The target is A-type ATP synthase subunit F from the TACK group.

Target sequence: MLEVEELKIVAIGDEDAVAGFKLAGVSEGKVAKTPEEVEAALKEAARDEEVAVVIITEDVASKAPSLLQELYLRPRPAIVEVPSKSGAVEEREDPIRELLRRAIGVEVSVG

Starting antibody Fv, numbered sequentially along each chain: VH: EVQLVESGGGLVQPKGSLKLSCAASGFTFSDYKMNWVRQAPGKGLEWVARIRDKSNNYVTYYADSVKDRFTISRDDSQSMLYLQMNNLKTEDTAMYYCVRGSFDYWGQGTSVTVSS VL: DIQMTQSPASLSASVGETVTITCRASGNIIGQLAWFQQKQGKSPQLLVYNAALLEDGVPSRFSGSGSGTQYSLKINSLQPEDFGSYYCQHNYSFPRTFGGGTKLEIK

The two are predicted to dock like this:
Amino acid sequence: MLEVEELKIVAIGDEDAVAGFKLAGVSEGKVAKTPEEVEAALKEAARDEEVAVVIITEDVASKAPSLLQELYLRPRPAIVEVPSKSGAVEEREDPIRELLRRAIGVEVSVG
Amino acid sequence: EVQLVESGGGLVQPKGSLKLSCAASGFTFSDYKMNWVRQAPGKGLEWVARIRDKSNNYVTYYADSVKDRFTISRDDSQSMLYLQMNNLKTEDTAMYYCVRGSFDYWGQGTSVTVSS
Amino acid sequence: DIQMTQSPASLSASVGETVTITCRASGNIIGQLAWFQQKQGKSPQLLVYNAALLEDGVPSRFSGSGSGTQYSLKINSLQPEDFGSYYCQHNYSFPRTFGGGTKLEIK
């Protein structure tokens, strides 16, 4: 039986988003900008049994809507869409840590 | 495109040893977990071993049937996957497949026969 | 260890028919299940991953479904190239285990 604290979070977004999530403690990021790249990154994350959560920016998520619809039907990985900096107005404190707390409901090991 | 080419199979006596190789091309090998899967003649598929990529510290996993006899290893600089098989038994007779971590690409296999 | 019980072991069907192959896991695998096709003399090919996601290049007449411990592969409107063996596999825990296989033969 695998303990939850060893599960991974994967971030998908542009270079700036991935860098931001890794600074916030997300262990793995995949830079993806084209629809083809986004779909490949999502499939790779979905195939990885250790990935519990995928964090994806809304601008990038819009490029693979059908695949995301299918992934939302699955219990894992949990898909969390977050505002992109290009299309969002941020007025809250550290939204990345808040989203992690809400999305998974547990403490996650960050490497 | 993606290619996985196994080699090193053959005829070997019980208690003998054999080392299988898999040459990978068409993708960044060091980014991928890798597996060996085998299939005895006329039988189903059996997962044998897995090795994770460098960012996951090359952690290895084995089926109970081969633990302590087989060793999976990799050389990322040459894009090679290996399976060292020691103390071979007749039940190890099978086609051995090199398989990419998500099981999305399989090699053509290399045949191992363990017989007196 | 999680055991995969696949049924039927063999199945005869005609071109144009619809068939369903089932897999039962001995414990909840939360949709961490793949389906493979193996034609005679060839290596297996991935059809479905994560229970229901179709691998690129796989015809839409293939579909996977299921949750918990019960999973199915459905093949609509069988074509001549669909005959062969099919295997399910869980990747929820170690060891990875395969079902016993289903040989799909032309009637």

All structures and binding changes here are computational predictions, not experimental observations.

Q: Light-chain Leu53 in CDR-L2 grazes target Ala46, Glu70 and Leu71. What does L53P do?

A: Computed binding goes down sharply, and the starting design remains the current lead. The candidate cannot be placed reliably on the target. Proline may distort the loop by restricting its backbone.

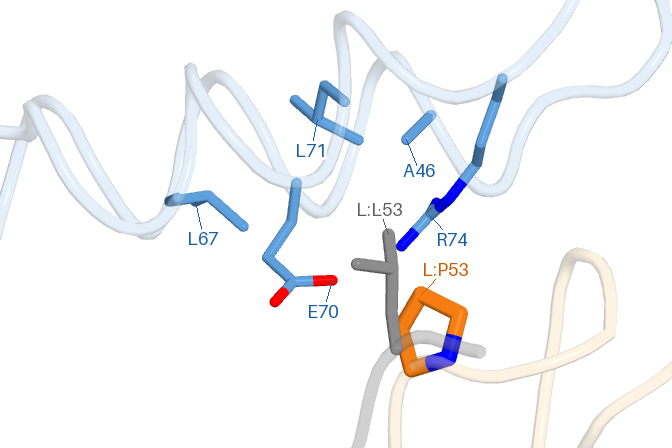
Light-chain L53P near target Ala46, Glu70 and Leu71, with the old side chain gray, the new one orange and target residues blue. The close-ups each come from a single predicted structure, whose polar contacts are dashed; only those that persist from model to model count as bonds in the text.

Q: Light-chain Asn50 in CDR-L2 lightly touches target Ala46, Arg74, Arg76 and Pro77. How does N50Q fare?

A: It is about level by the score and is not kept. The longer amide hydrogen-bonds to the target backbone at Ala46 and Arg76 and rests against Ala46 and Arg74, but these contacts bring no clear gain.

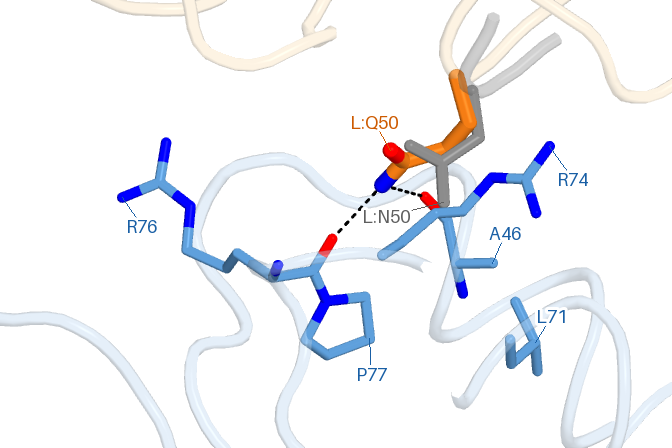
Light-chain N50Q with target Ala46, Arg74, Arg76 and Pro77.

Q: Light-chain Asn91 in CDR-L3 only just reaches target Glu49. What follows from N91L?

A: The candidate is predicted to bind better and becomes the current lead. Leucine packs against target Glu49, probably making use of the nonpolar stretch that even a charged side chain offers.

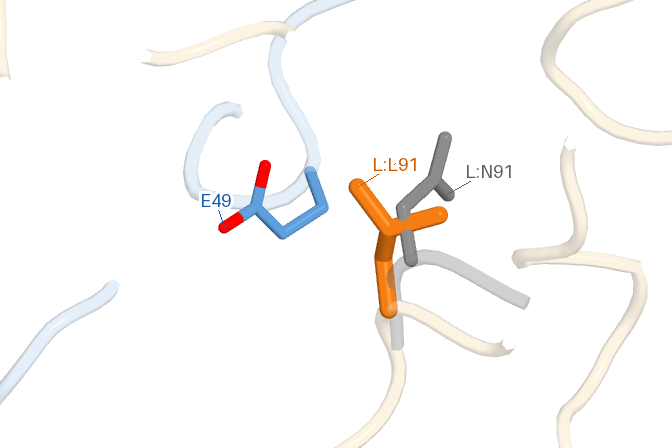
Light-chain N91L beside target Glu49.

Q: Light-chain Tyr49, a framework residue, lies against Lys43, Ala46 and Arg47 on a target helix. What happens with Y49T?

A: This candidate is far inferior by the score, so tyrosine stays. No dependable binding arrangement emerges. Threonine is likely too short to replace the broad ring against the helix.

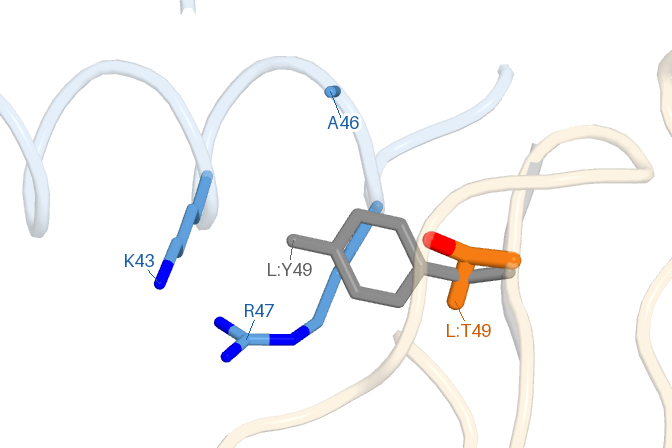
Light-chain Y49T laid onto the earlier design's pose, with target Lys43, Ala46 and Arg47.

Q: Light-chain Phe94 in CDR-L3 brushes target Leu2. What is the effect of F94R?

A: Computed binding goes up, and the mutation is carried forward. Arginine lies against target Glu3 and Glu6 and forms salt bridges with both, suggesting that positive charge here suits the acidic N-terminal segment. Heavy-chain Arg52 also gains contacts with target Glu5 and Glu6, while heavy-chain Ser102 trades packing on target Arg47 for a hydrogen bond to Glu49.

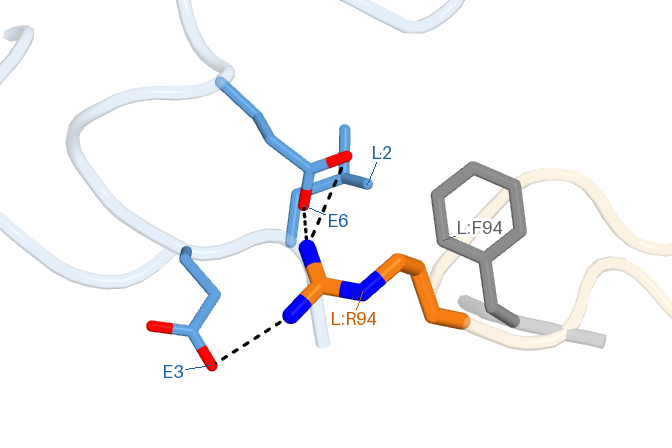
Light-chain F94R with target Leu2, Glu3 and Glu6.

Q: Light-chain Leu91 now sits against target Glu49. How does L91R compare?

A: It is predicted to bind worse, and leucine is retained. Arginine still packs against target Glu49 and hydrogen-bonds to the Arg47 backbone, but forms no salt bridge. Meanwhile, heavy-chain Arg52 loses its hold on target Glu5 and Glu6, which may outweigh the new bond.

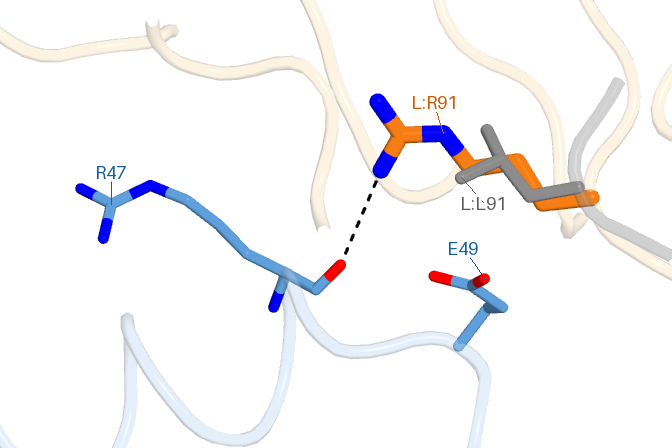
Light-chain L91R with target Arg47 and Glu49.

Q: Light-chain Gln32 in CDR-L1 rests on Arg76 in a target loop. What comes of Q32N?

A: Superior by the score, this candidate becomes the current lead. Asparagine hydrogen-bonds to target Arg76, so the shorter side chain probably positions its amide more suitably. Heavy-chain Tyr32 gains packing on target Glu44, and heavy-chain Ser102 returns to packing on target Arg47, losing its bond to Glu49.

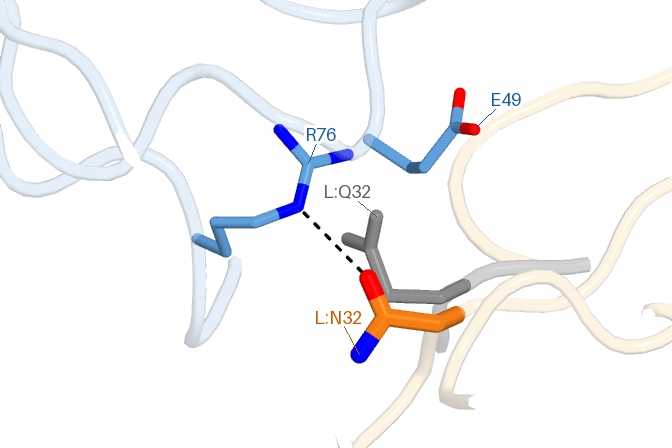
Light-chain Q32N with target Glu49 and Arg76.

Q: Light-chain Arg96 in CDR-L3 forms salt bridges with target Glu6 and Glu49 and packs against the latter. What does R96F do?

A: Computed binding goes up, and R96F joins the current lead. The ring settles against target Leu2, and heavy-chain Ser102 hydrogen-bonds to target Glu49 and the Arg47 backbone. Both old salt bridges disappear, as does the one between light-chain Arg94 and target Glu3. Hydrophobic contact may be worth more here than charge pairs, which must pay to shed water.

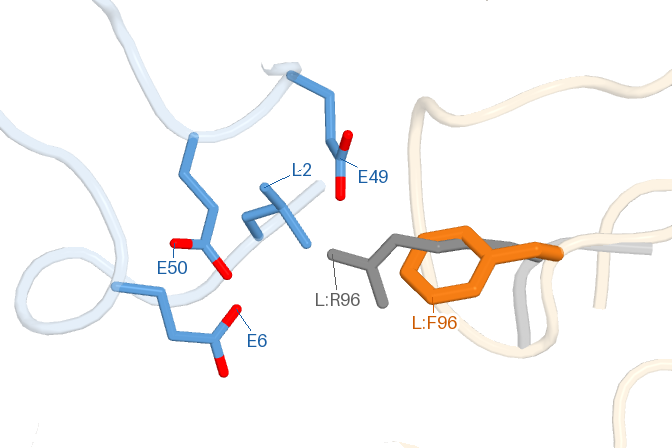
Light-chain R96F with target Leu2, Glu6, Glu49 and Glu50.

Q: Light-chain Leu91 still contacts target Glu49. What happens with L91D?

A: The candidate is predicted to bind far worse and is dropped. Aspartate forms a salt bridge with target Arg47, but the antibody shifts, and heavy-chain Lys33 and Arg50 lose their bridges to target Glu50. Repulsion from target Glu49 may drive the move, and new bridges to Glu44 and Asp48 apparently fail to compensate.

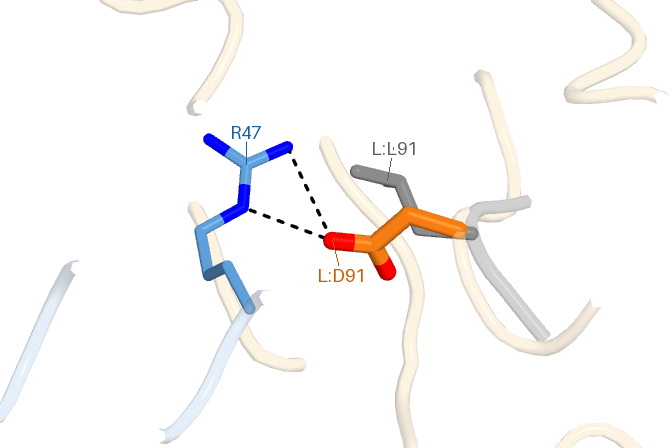
Light-chain L91D near target Arg47, with the old binder laid onto the new pose.

Q: Heavy-chain Ser55 in CDR-H2 makes marginal contact with target Glu28. How does S55K fare?

A: Computed binding is essentially unchanged, and serine stays. Lysine finds no lasting partner on the target, perhaps because its flexible side chain remains in solvent.

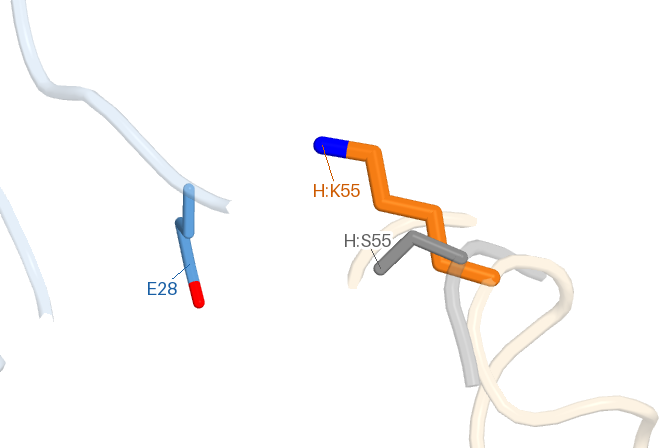
Heavy-chain S55K with target Glu28.

Q: Heavy-chain Arg52 in CDR-H2 forms a salt bridge with target Glu50, packs against Glu6 and hydrogen-bonds to the Glu6 backbone. What follows from R52N?

A: By the score it is far inferior, so the current lead stands. Asparagine scarcely reaches target Glu50, the pose changes, and heavy-chain Tyr61 and Ser102 lose hydrogen bonds to the target. Arginine's length and charge probably let it hold two acidic segments at once.

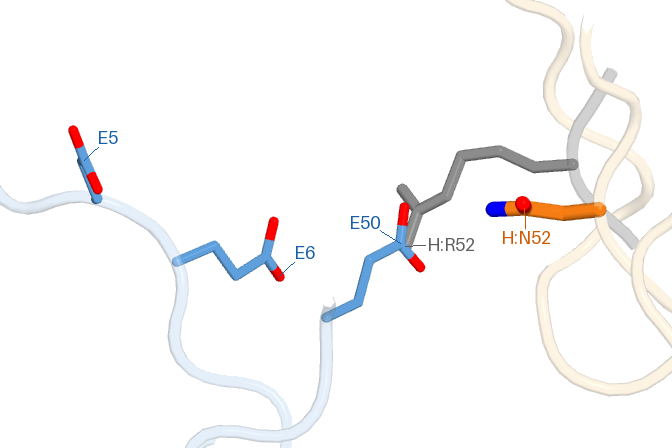
Heavy-chain R52N with target Glu5, Glu6 and Glu50.

Q: In the current lead, light-chain Leu53 lies against target Glu70 and Arg74. What is the effect of L53V?

A: Computed binding goes down steeply, and the mutation is discarded. Valine keeps contact with target Glu70 but loses Arg74. The antibody moves, breaking the bridges from heavy-chain Lys33 and Arg50 to target Glu50. Together with L53P, this suggests that leucine's reach and shape matter beyond hydrophobicity alone.

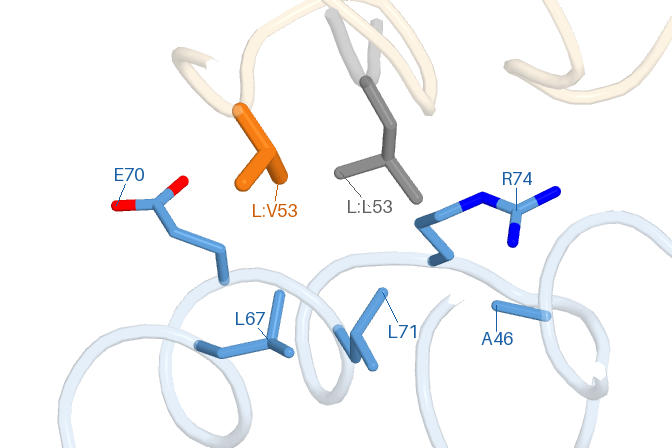
Light-chain L53V with target Glu70, Leu71 and Arg74.

Q: With light-chain Leu91 packed against target Glu49, what does L91E do?

A: It is predicted to bind much worse, so leucine remains. Glutamate only skims target Arg47, Glu49 and Arg76, and a shifted pose again costs the same heavy-chain bridges to target Glu50. Both acids fare poorly, pointing to negative charge, more than length, as the likely cause.

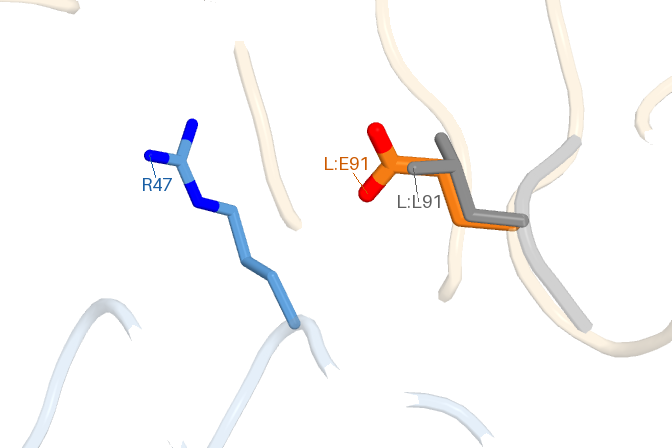
Light-chain L91E near target Arg47, with the old binder laid onto the new pose.

Q: Light-chain Tyr92 in CDR-L3 rests on target Met1 and shares a backbone-to-backbone hydrogen bond with target Leu2. How does Y92R compare?

A: The two are roughly tied by the score, and tyrosine is kept. Arginine preserves the packing on target Met1 but loses the backbone bond. Heavy-chain Arg52 also loses its bond to the target Glu6 backbone, while heavy-chain Tyr32 gains one to target Glu44. These contacts do not fully explain the tie.

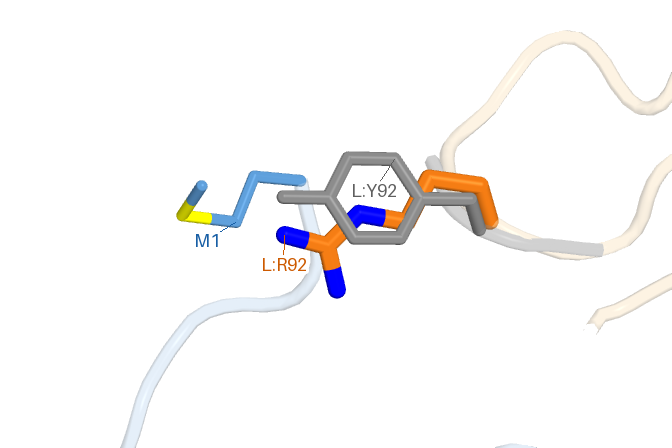
Light-chain Y92R beside target Met1.

Q: Light-chain Asn50 now hydrogen-bonds to the target backbone at Ala46 and Arg76, and engages target Arg74 through packing and a bond from its own backbone. What does N50Q do in this setting?

A: Computed binding goes down, and asparagine stays. Glutamine keeps the bonds to target Ala46 and Arg76 and packs on Arg76, but loses Arg74. The mutation was neutral earlier, probably because asparagine then had little contact to lose.

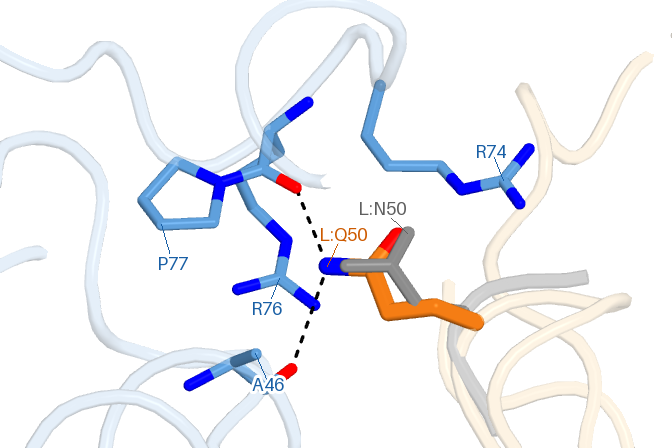
Light-chain N50Q with target Ala46, Arg74, Arg76 and Pro77.

The best design carries light-chain Q32N, N91L, F94R and R96F. It is predicted to bind far better than the start, with a confidently modelled interface.

Final sequence: VH: EVQLVESGGGLVQPKGSLKLSCAASGFTFSDYKMNWVRQAPGKGLEWVARIRDKSNNYVTYYADSVKDRFTISRDDSQSMLYLQMNNLKTEDTAMYYCVRGSFDYWGQGTSVTVSS VL: DIQMTQSPASLSASVGETVTITCRASGNIIGNLAWFQQKQGKSPQLLVYNAALLEDGVPSRFSGSGSGTQYSLKINSLQPEDFGSYYCQHLYSRPFTFGGGTKLEIK

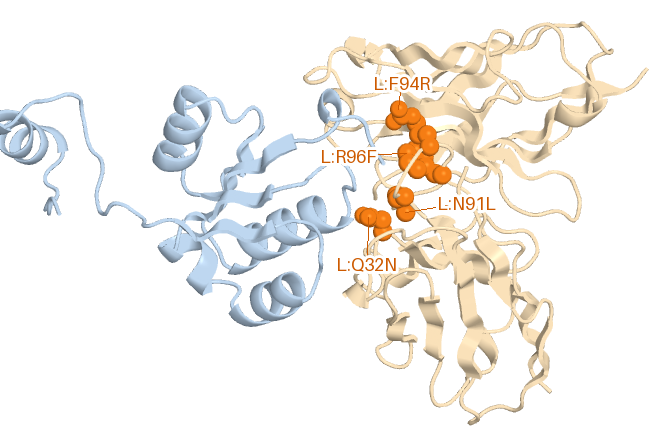
The whole final complex, with the target pale blue, the antibody pale orange and side chains that differ from the start as orange spheres.

The predictions favor positive charge at specific places facing the target's acids: heavy-chain Lys33, Arg50 and Arg52 against the target loop from Asp48 to Glu50, and light-chain Arg94 against target Glu6. Conversely, light-chain Glu55 and Asp56 pair with target Arg47 and Lys43. Nonpolar side chains are preferred at light-chain 91 and 96, with leucine on target Glu49 and phenylalanine on target Leu2. Light-chain Tyr49 supplies a broad ring against target Ala46 and Arg47, and light-chain Leu53 reaches target Glu70 and Arg74. The short amides of light-chain Asn32 and Asn50 suit the target loop around Arg76.

The predictions argue against charge at light-chain 91, especially negative charge, against proline or valine at light-chain 53, and against shrinking light-chain Tyr49 or heavy-chain Arg52. They also give no reward for a new salt bridge that comes at the cost of the heavy chain's grip on target Glu50.